# Design review: a nanobody against a clostridial ubiquitin-like domain-containing protein

The target was a ubiquitin-like domain-containing protein from Clostridia.

Target sequence, possibly a single domain: METIIVELFVPATSSTFDFQLPSTGRVCDIVNEIIRILEATQQNLQFDKELPVLCDLEHGRSLNPAAFIAQTGIHDGSRLMLI

Starting nanobody, numbered sequentially: QVQLVESGGGVVQAGGSLRLSCAASGSTSFIYRWAWYRQAPGNVRRLVAAIIVADGSTNYEDSVRGRFTISRDNAENTVSLQMNSLKPEDTAIYYCNVDISLGDSVVALISWGQGTQVTVSS

In silico complex, binder last:
């Protein structure tokens, strides 16, 4: 499976993380897995609300959760934010 | 957060040996892969060796196979790289790397150490 490495800023932690993501699949499924990993590895972090939004910081836009990641322009080295 | 600290780098003559160590602390329960990468001046960071936690299987770059050995100590949350028959082309900054995942997908948190310098003089 092809994968990409991205930088993910998570304001709730004031930290940036490196994540390996699949190059296929839906944004919402990828965000769910990111959340599970962050909740398991970061102290006192819990996402209580609706699915957090994944934003592309290079292009200044949020990603459609229903979109396939291949349609988003996200690539190796992309800078993202999870809010 | 997982934190990684490398040690064991230094200067050695060609034909010599060094042993690198990497210690992990913090939320280490979901590390599924340990690896060493290296970056020589002017080059990209490249995989040297990796070990999979579940079954202990290893993978090596062709140029180090038979000379380098990666091993893991479960009790100490450490990985080591034994480097024998060192050559000048092995000179690089060596980085410890872990992949952290819950095992359901290829989505993984990637963590890196700060690196340790290895210099092999002729």

All structures and effects on binding were predicted by computation rather than measured.

## The CDR3 strand and its neighbours

Trial 1 made V106P/A108K/I110L in CDR3. Val106 touched target Met1, Thr3 and Pro22, while Ala108 and Ile110 formed backbone hydrogen bonds with target Gln20 and Asp18. The variant ranked about the same, so the starting design remained the incumbent. Pro106 touched only target Pro22, but Lys108 and Leu110 kept the backbone pairing, which probably explained the tolerance.

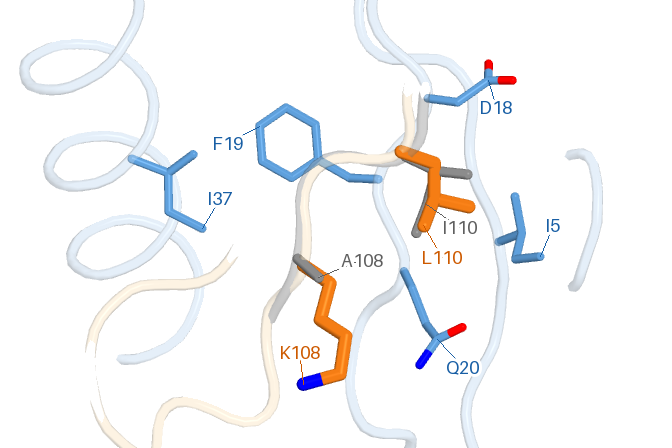
I110L and A108K near target Ile5, Asp18 and Gln20, with old side chains gray, new ones orange and target residues blue. Each close-up shows one of several predicted models, with close polar atoms joined by dashes; the text follows the consensus of the predictions, so the two can differ.

Trial 2 made F30Y/L102F/L109I. Phe30 in CDR1 lay against target Ala40, Leu102 against Arg36 and Ile37 of the same helix, and Leu109 against target Phe17, Phe19 and Ile37. This design ranked better and became the incumbent. Tyr30 added target Thr41, Phe102 added target Ala40, and Ile109 kept leucine's partners. Broader aromatic coverage of the helix may have helped, though no mutation was isolated.

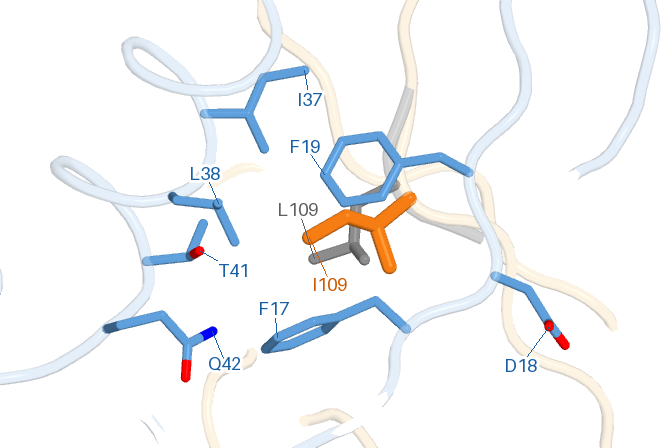
L109I among target Phe17, Phe19 and Ile37.

Trial 3 introduced S29L/Y30R/I109S. Ser29 had no stable partner, Tyr30 covered target Ala40 and Thr41, and Ile109 met target Phe17, Phe19 and Ile37. The variant was predicted to bind far worse. The pose changed, Leu29 and Arg30 made no lasting contact, and Ser109 offered only a backbone bond to target Asp18. Losing two packing side chains was the likely cause.

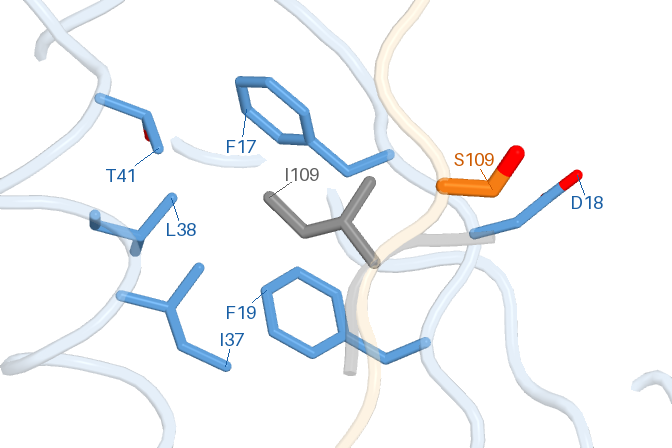
I109S beside target Phe17, Asp18, Phe19 and Ile37.

Trial 4 combined V106P/A108K/I109L. Val106 lay near the target's N-terminus and Pro22, Ala108 paired with target Gln20, and Ile109 rested on target Phe17, Phe19 and Ile37. The ranking was essentially unchanged, and the incumbent stayed. Pro106 lost target Thr3, Lys108 kept the pairing, and Leu109 added target Thr41. Binder Asp104 lost its salt bridge to target Arg36, so gains and losses may have cancelled.

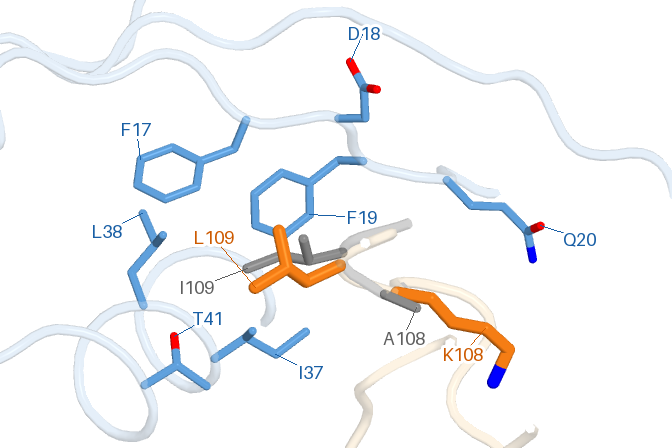
I109L and A108K with target Phe17, Phe19, Gln20 and Thr41.

## The loops along the target helix

Trial 5 made S101K/S105R/I110F. Ser101 and Ser105 grazed target Ile37 and Glu33, respectively, and Ile110 paired with target Asp18 while touching Gln20. The result ranked far worse. No reliable pose emerged, leaving no contacts to explain the loss, although three larger side chains might have crowded the interface.

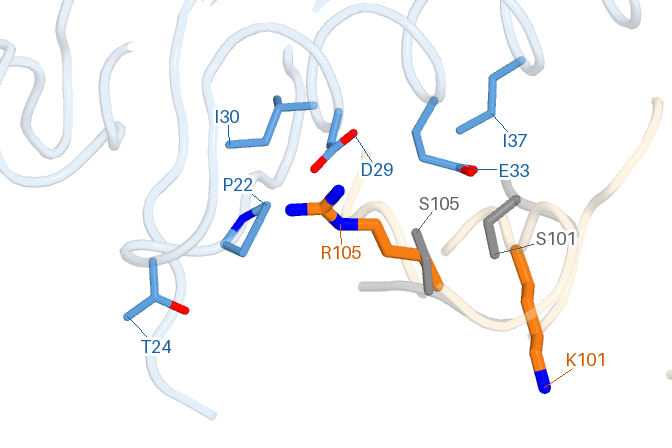
S105R and S101K laid onto the incumbent's pose, near target Asp29, Glu33 and Ile37.

In trial 6, the mutations were S27T/F102P/D104H. Ser27 hydrogen-bonded to the backbone of target Thr41, Phe102 covered target Arg36, Ile37 and Ala40, and Asp104 formed its salt bridge close to the like-charged target Glu33. The design ranked worse. Thr27 kept the hydrogen bond, but neither Pro102 nor His104 engaged target Arg36, which plausibly loosened the modelled hold on the helix.

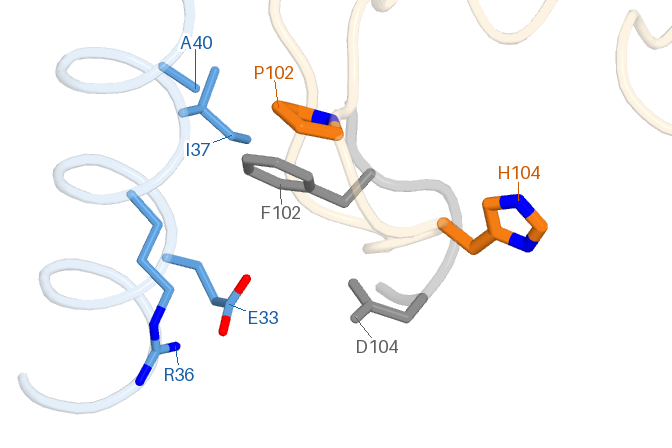
F102P and D104H facing target Glu33, Arg36, Ile37 and Ala40.

Trial 7 replaced three serines through S27G/S29D/S105R. Ser27 bonded to target Thr41, Ser29 was free, and Ser105 brushed target Glu33. Predicted binding was far worse. Gly27 and Asp29 had no stable partners, Arg105 made a backbone hydrogen bond with target Gln20, and binder Asp104 lost its salt bridge. Disturbance of both loops may have been responsible.

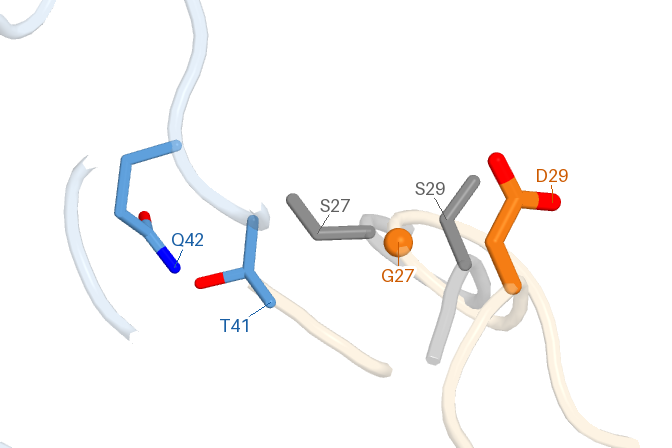
S27G and S29D near target Thr41 and Gln42.

Trial 8 tested F102I/D104E/A108L. Phe102 and Asp104 both engaged target Arg36, while Ala108 paired with target Gln20. It ranked far worse than the incumbent. In a shifted pose, Ile102 lost target Ala40 and Glu104 made no salt bridge. Leu108 traded backbone pairing for target Phe17, Phe19 and Ile37, the usual partners of binder position 109, suggesting that the strand had slipped out of register.

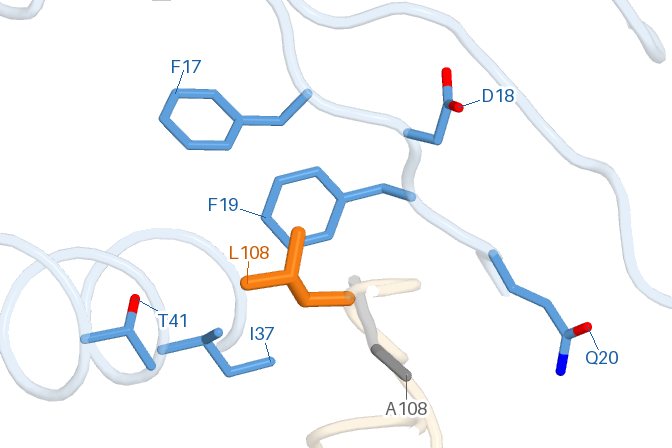
A108L with target Phe17, Phe19, Gln20 and Ile37.

Trial 9 made S105H/V106D/I109D. Ser105 skimmed target Glu33, Val106 touched target Met1, Thr3 and Pro22, and Ile109 sat on target Phe17, Phe19 and Ile37. This variant was predicted to bind far worse and could not be placed with confidence. The cost of burying carboxylates against largely nonpolar surfaces was a plausible reason.

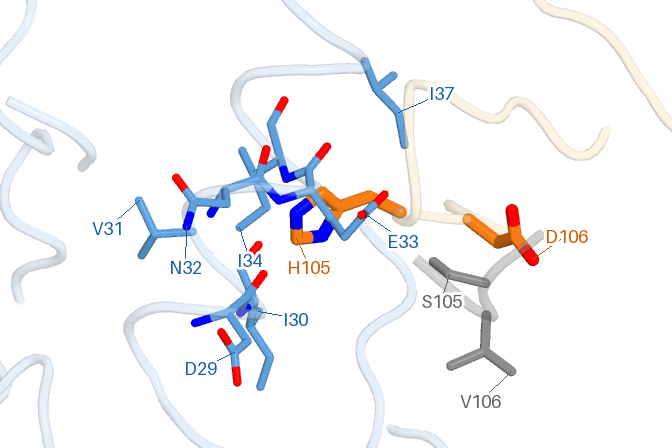
V106D and S105H laid onto the incumbent's pose, near target Ile30, Glu33 and Ile34.

Trial 10 brought S27R/Y30F/F102Q. Ser27 and Tyr30 met the target helix at Thr41, and Phe102 spanned its Arg36, Ile37 and Ala40. The combination ranked far worse. Phe30 kept tyrosine's contacts, but Arg27 touched target Thr41 and Gln43 without serine's hydrogen bond. Gln102 made only a backbone hydrogen bond with target Arg36, and binder Asp104 lost its salt bridge. Reduced helix coverage probably contributed.

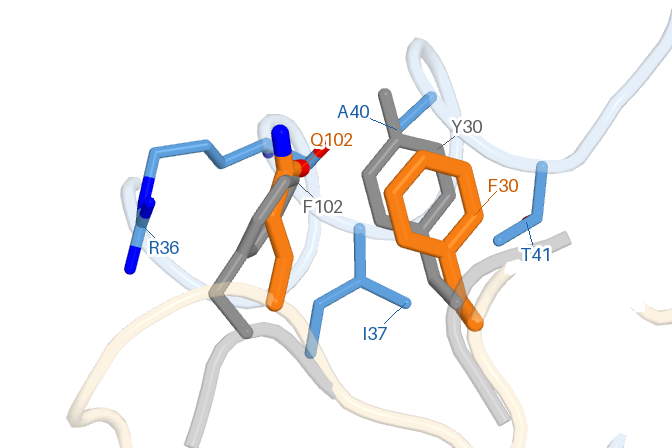
F102Q and Y30F against target Arg36, Ile37, Ala40 and Thr41.

## The groove between helix and strand, and its rims

Trial 11 made F102D/D104T/V107I. Phe102 and Asp104 engaged target Arg36, while Val107 sat in a groove lined by target Phe19, Pro22, Glu33, Ile34 and Ile37. The variant ranked worse. Asp102 formed a salt bridge and Thr104 a hydrogen bond with target Arg36, and Ile107 gained target Leu21 and Ile30 but lost Ile34. The new polar contacts apparently did not compensate for the altered packing.

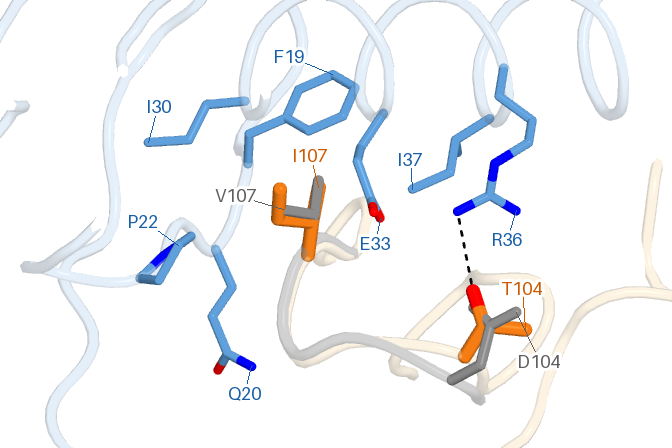
V107I and D104T with target Phe19, Ile30, Glu33 and Arg36.

Trial 12 combined S101G/V106P/A108K. Ser101 grazed target Ile37, Val106 touched target Met1, Thr3 and Pro22, and Ala108 paired with target Gln20. Predicted to bind better, this design became the incumbent. Gly101 still made little contact, Pro106 and Lys108 both kept backbone bonds with target Gln20, and binder Ser105 gained a hydrogen bond to target Glu33. That bond had also appeared without improvement, so the contacts explained little. Because V106P/A108K had featured in two neutral trials, glycine may have helped the loop settle, but it was never tested alone.

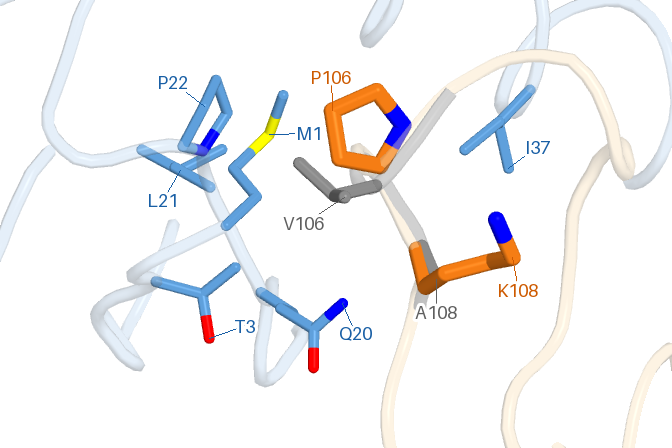
V106P and A108K beside target Met1, Gln20 and Pro22.

Trial 13 introduced Y30W/G101L/F102T. Tyr30 and Phe102 shared target Ala40, and Gly101 lay just within reach of target Ile37. The design ranked far worse, with no dependable pose. Added bulk at binder positions 30 and 101 and a smaller side chain at 102 were all possible causes.

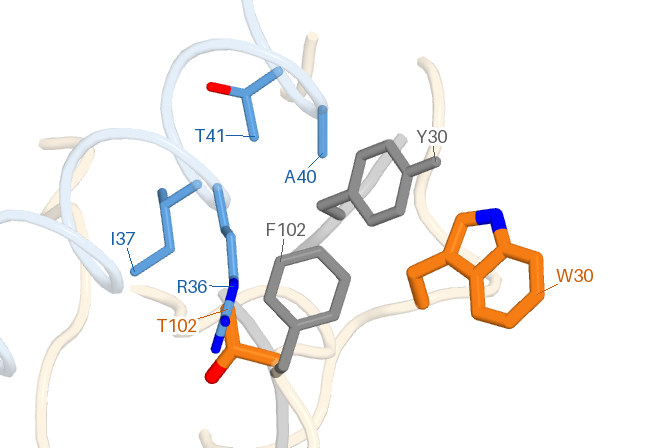
F102T and Y30W near target Arg36, Ile37, Ala40 and Thr41.

Trial 14 tested Y30W/F102M/V107L. Tyr30 and Phe102 covered the helix, and Val107 contacted target Phe19, Leu21, Glu33, Ile34 and Ile37. Binding was predicted to be far worse. Trp30 kept tyrosine's partners and Leu107 added target Pro22, but Met102 touched only target Arg36. Thinner helix coverage or crowding in the groove could have accounted for this.

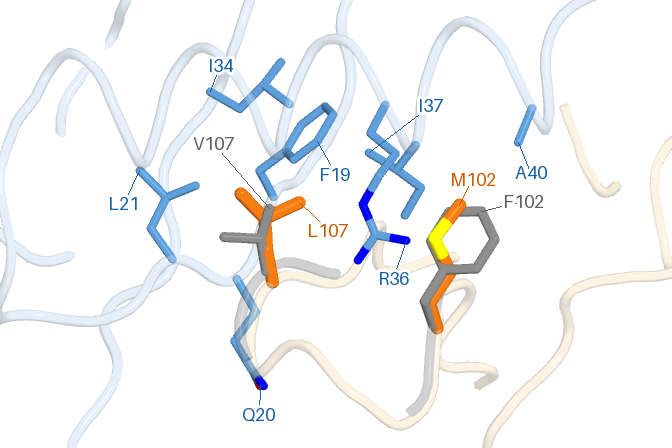
V107L and F102M with target Phe19, Leu21, Arg36 and Ile37.

Trial 15 made V107I/K108E/I109L. Val107 filled the groove, Lys108 paired with target Gln20, and Ile109 met target Phe17, Phe19 and Ile37. The variant ranked far worse. Glu108 and Leu109 preserved those contacts, whereas Ile107 gained target Pro22 and Ile30 but lost Phe19, Ile34 and Ile37. Poorer seating in the groove was a likely factor, though the charge reversal may also have mattered.

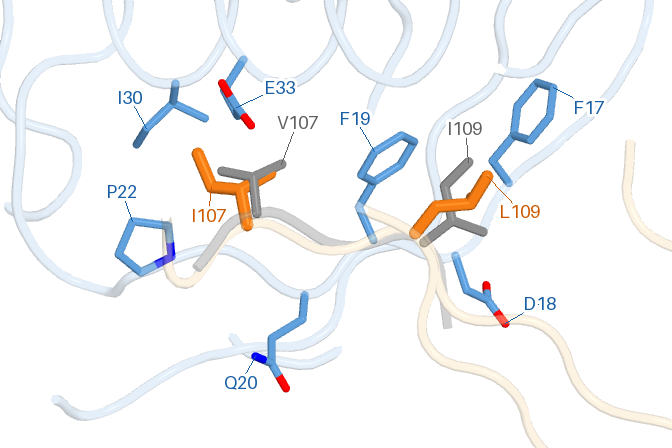
V107I and I109L among target Phe17, Phe19, Pro22 and Ile30.

Trial 16 applied Y30L/F102Y/S105L. Tyr30 and Phe102 flanked target Ala40, and Ser105 hydrogen-bonded to target Glu33. The design ranked about level with the incumbent and was not kept. Leu30 retained target Thr41 and Tyr102 retained target Arg36 and Ile37, but both lost Ala40, and Leu105 made only glancing contact. The hydrogen bond and binder Asp104's salt bridge disappeared, suggesting that neither was essential.

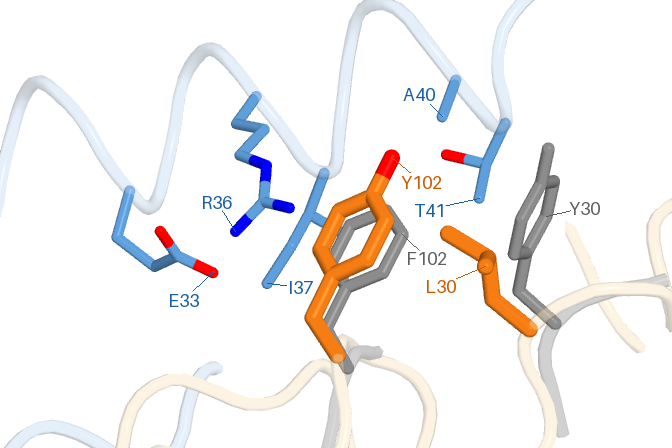
F102Y and Y30L facing target Arg36, Ile37, Ala40 and Thr41.

Trial 17 made F102L/V107I/K108L. Phe102 spanned target Arg36, Ile37 and Ala40, Val107 occupied the groove, and Lys108 paired with target Gln20. The result was predicted to bind worse. Leu108 kept the pairing, so leucine there did not necessarily shift the strand. Leu102 lost target Ala40 and Ile107 lost target Ile34 and Ile37, pointing to a poorer fit against the helix.

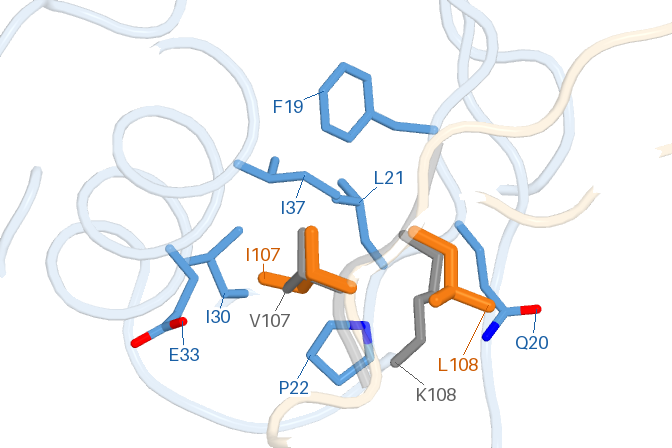
V107I and K108L with target Phe19, Gln20, Leu21 and Ile30.

## The whole interface

The best design came from trial 12 and carried F30Y/S101G/L102F/V106P/A108K/L109I. It ranked far better than the start, and its interface was predicted with confidence.

Final sequence: QVQLVESGGGVVQAGGSLRLSCAASGSTSYIYRWAWYRQAPGNVRRLVAAIIVADGSTNYEDSVRGRFTISRDNAENTVSLQMNSLKPEDTAIYYCNVDIGFGDSPVKIISWGQGTQVTVSS

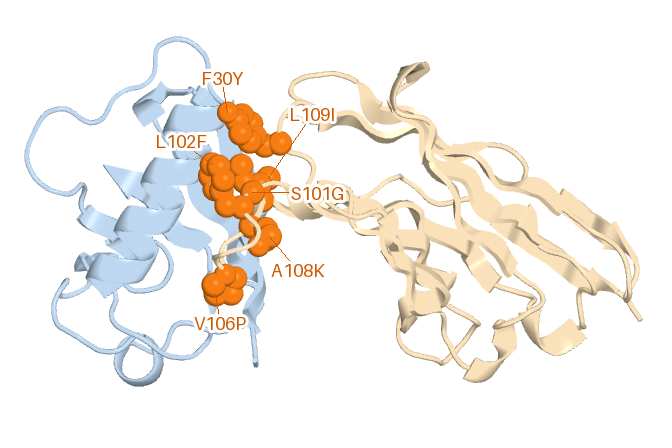
The final complex, with the target pale blue, the binder pale orange and side chains that differ from the start as orange spheres.

The predictions favored a CDR3 strand whose backbone at positions 108 and 110 paired with target Gln20 and Asp18, with some freedom in those side chains. They favored compact valine at binder position 107 in the groove, and isoleucine or leucine at 109 over target Phe17, Phe19 and Ile37. Along the target helix, the preferred binder residues were phenylalanine or tyrosine at 102 and a packing side chain such as tyrosine at 30. Gly101, Pro106 and Lys108 were favored as a set, while the polar contacts of binder Asp104 and Ser105 appeared dispensable.

The predictions disfavored binders with serine or aspartate at 109, larger residues at 107, bulk at 101, arginine at 105, tryptophan or arginine at 30, or nonaromatic replacements for Phe102. Each of these came with other mutations, so their individual costs remained uncertain.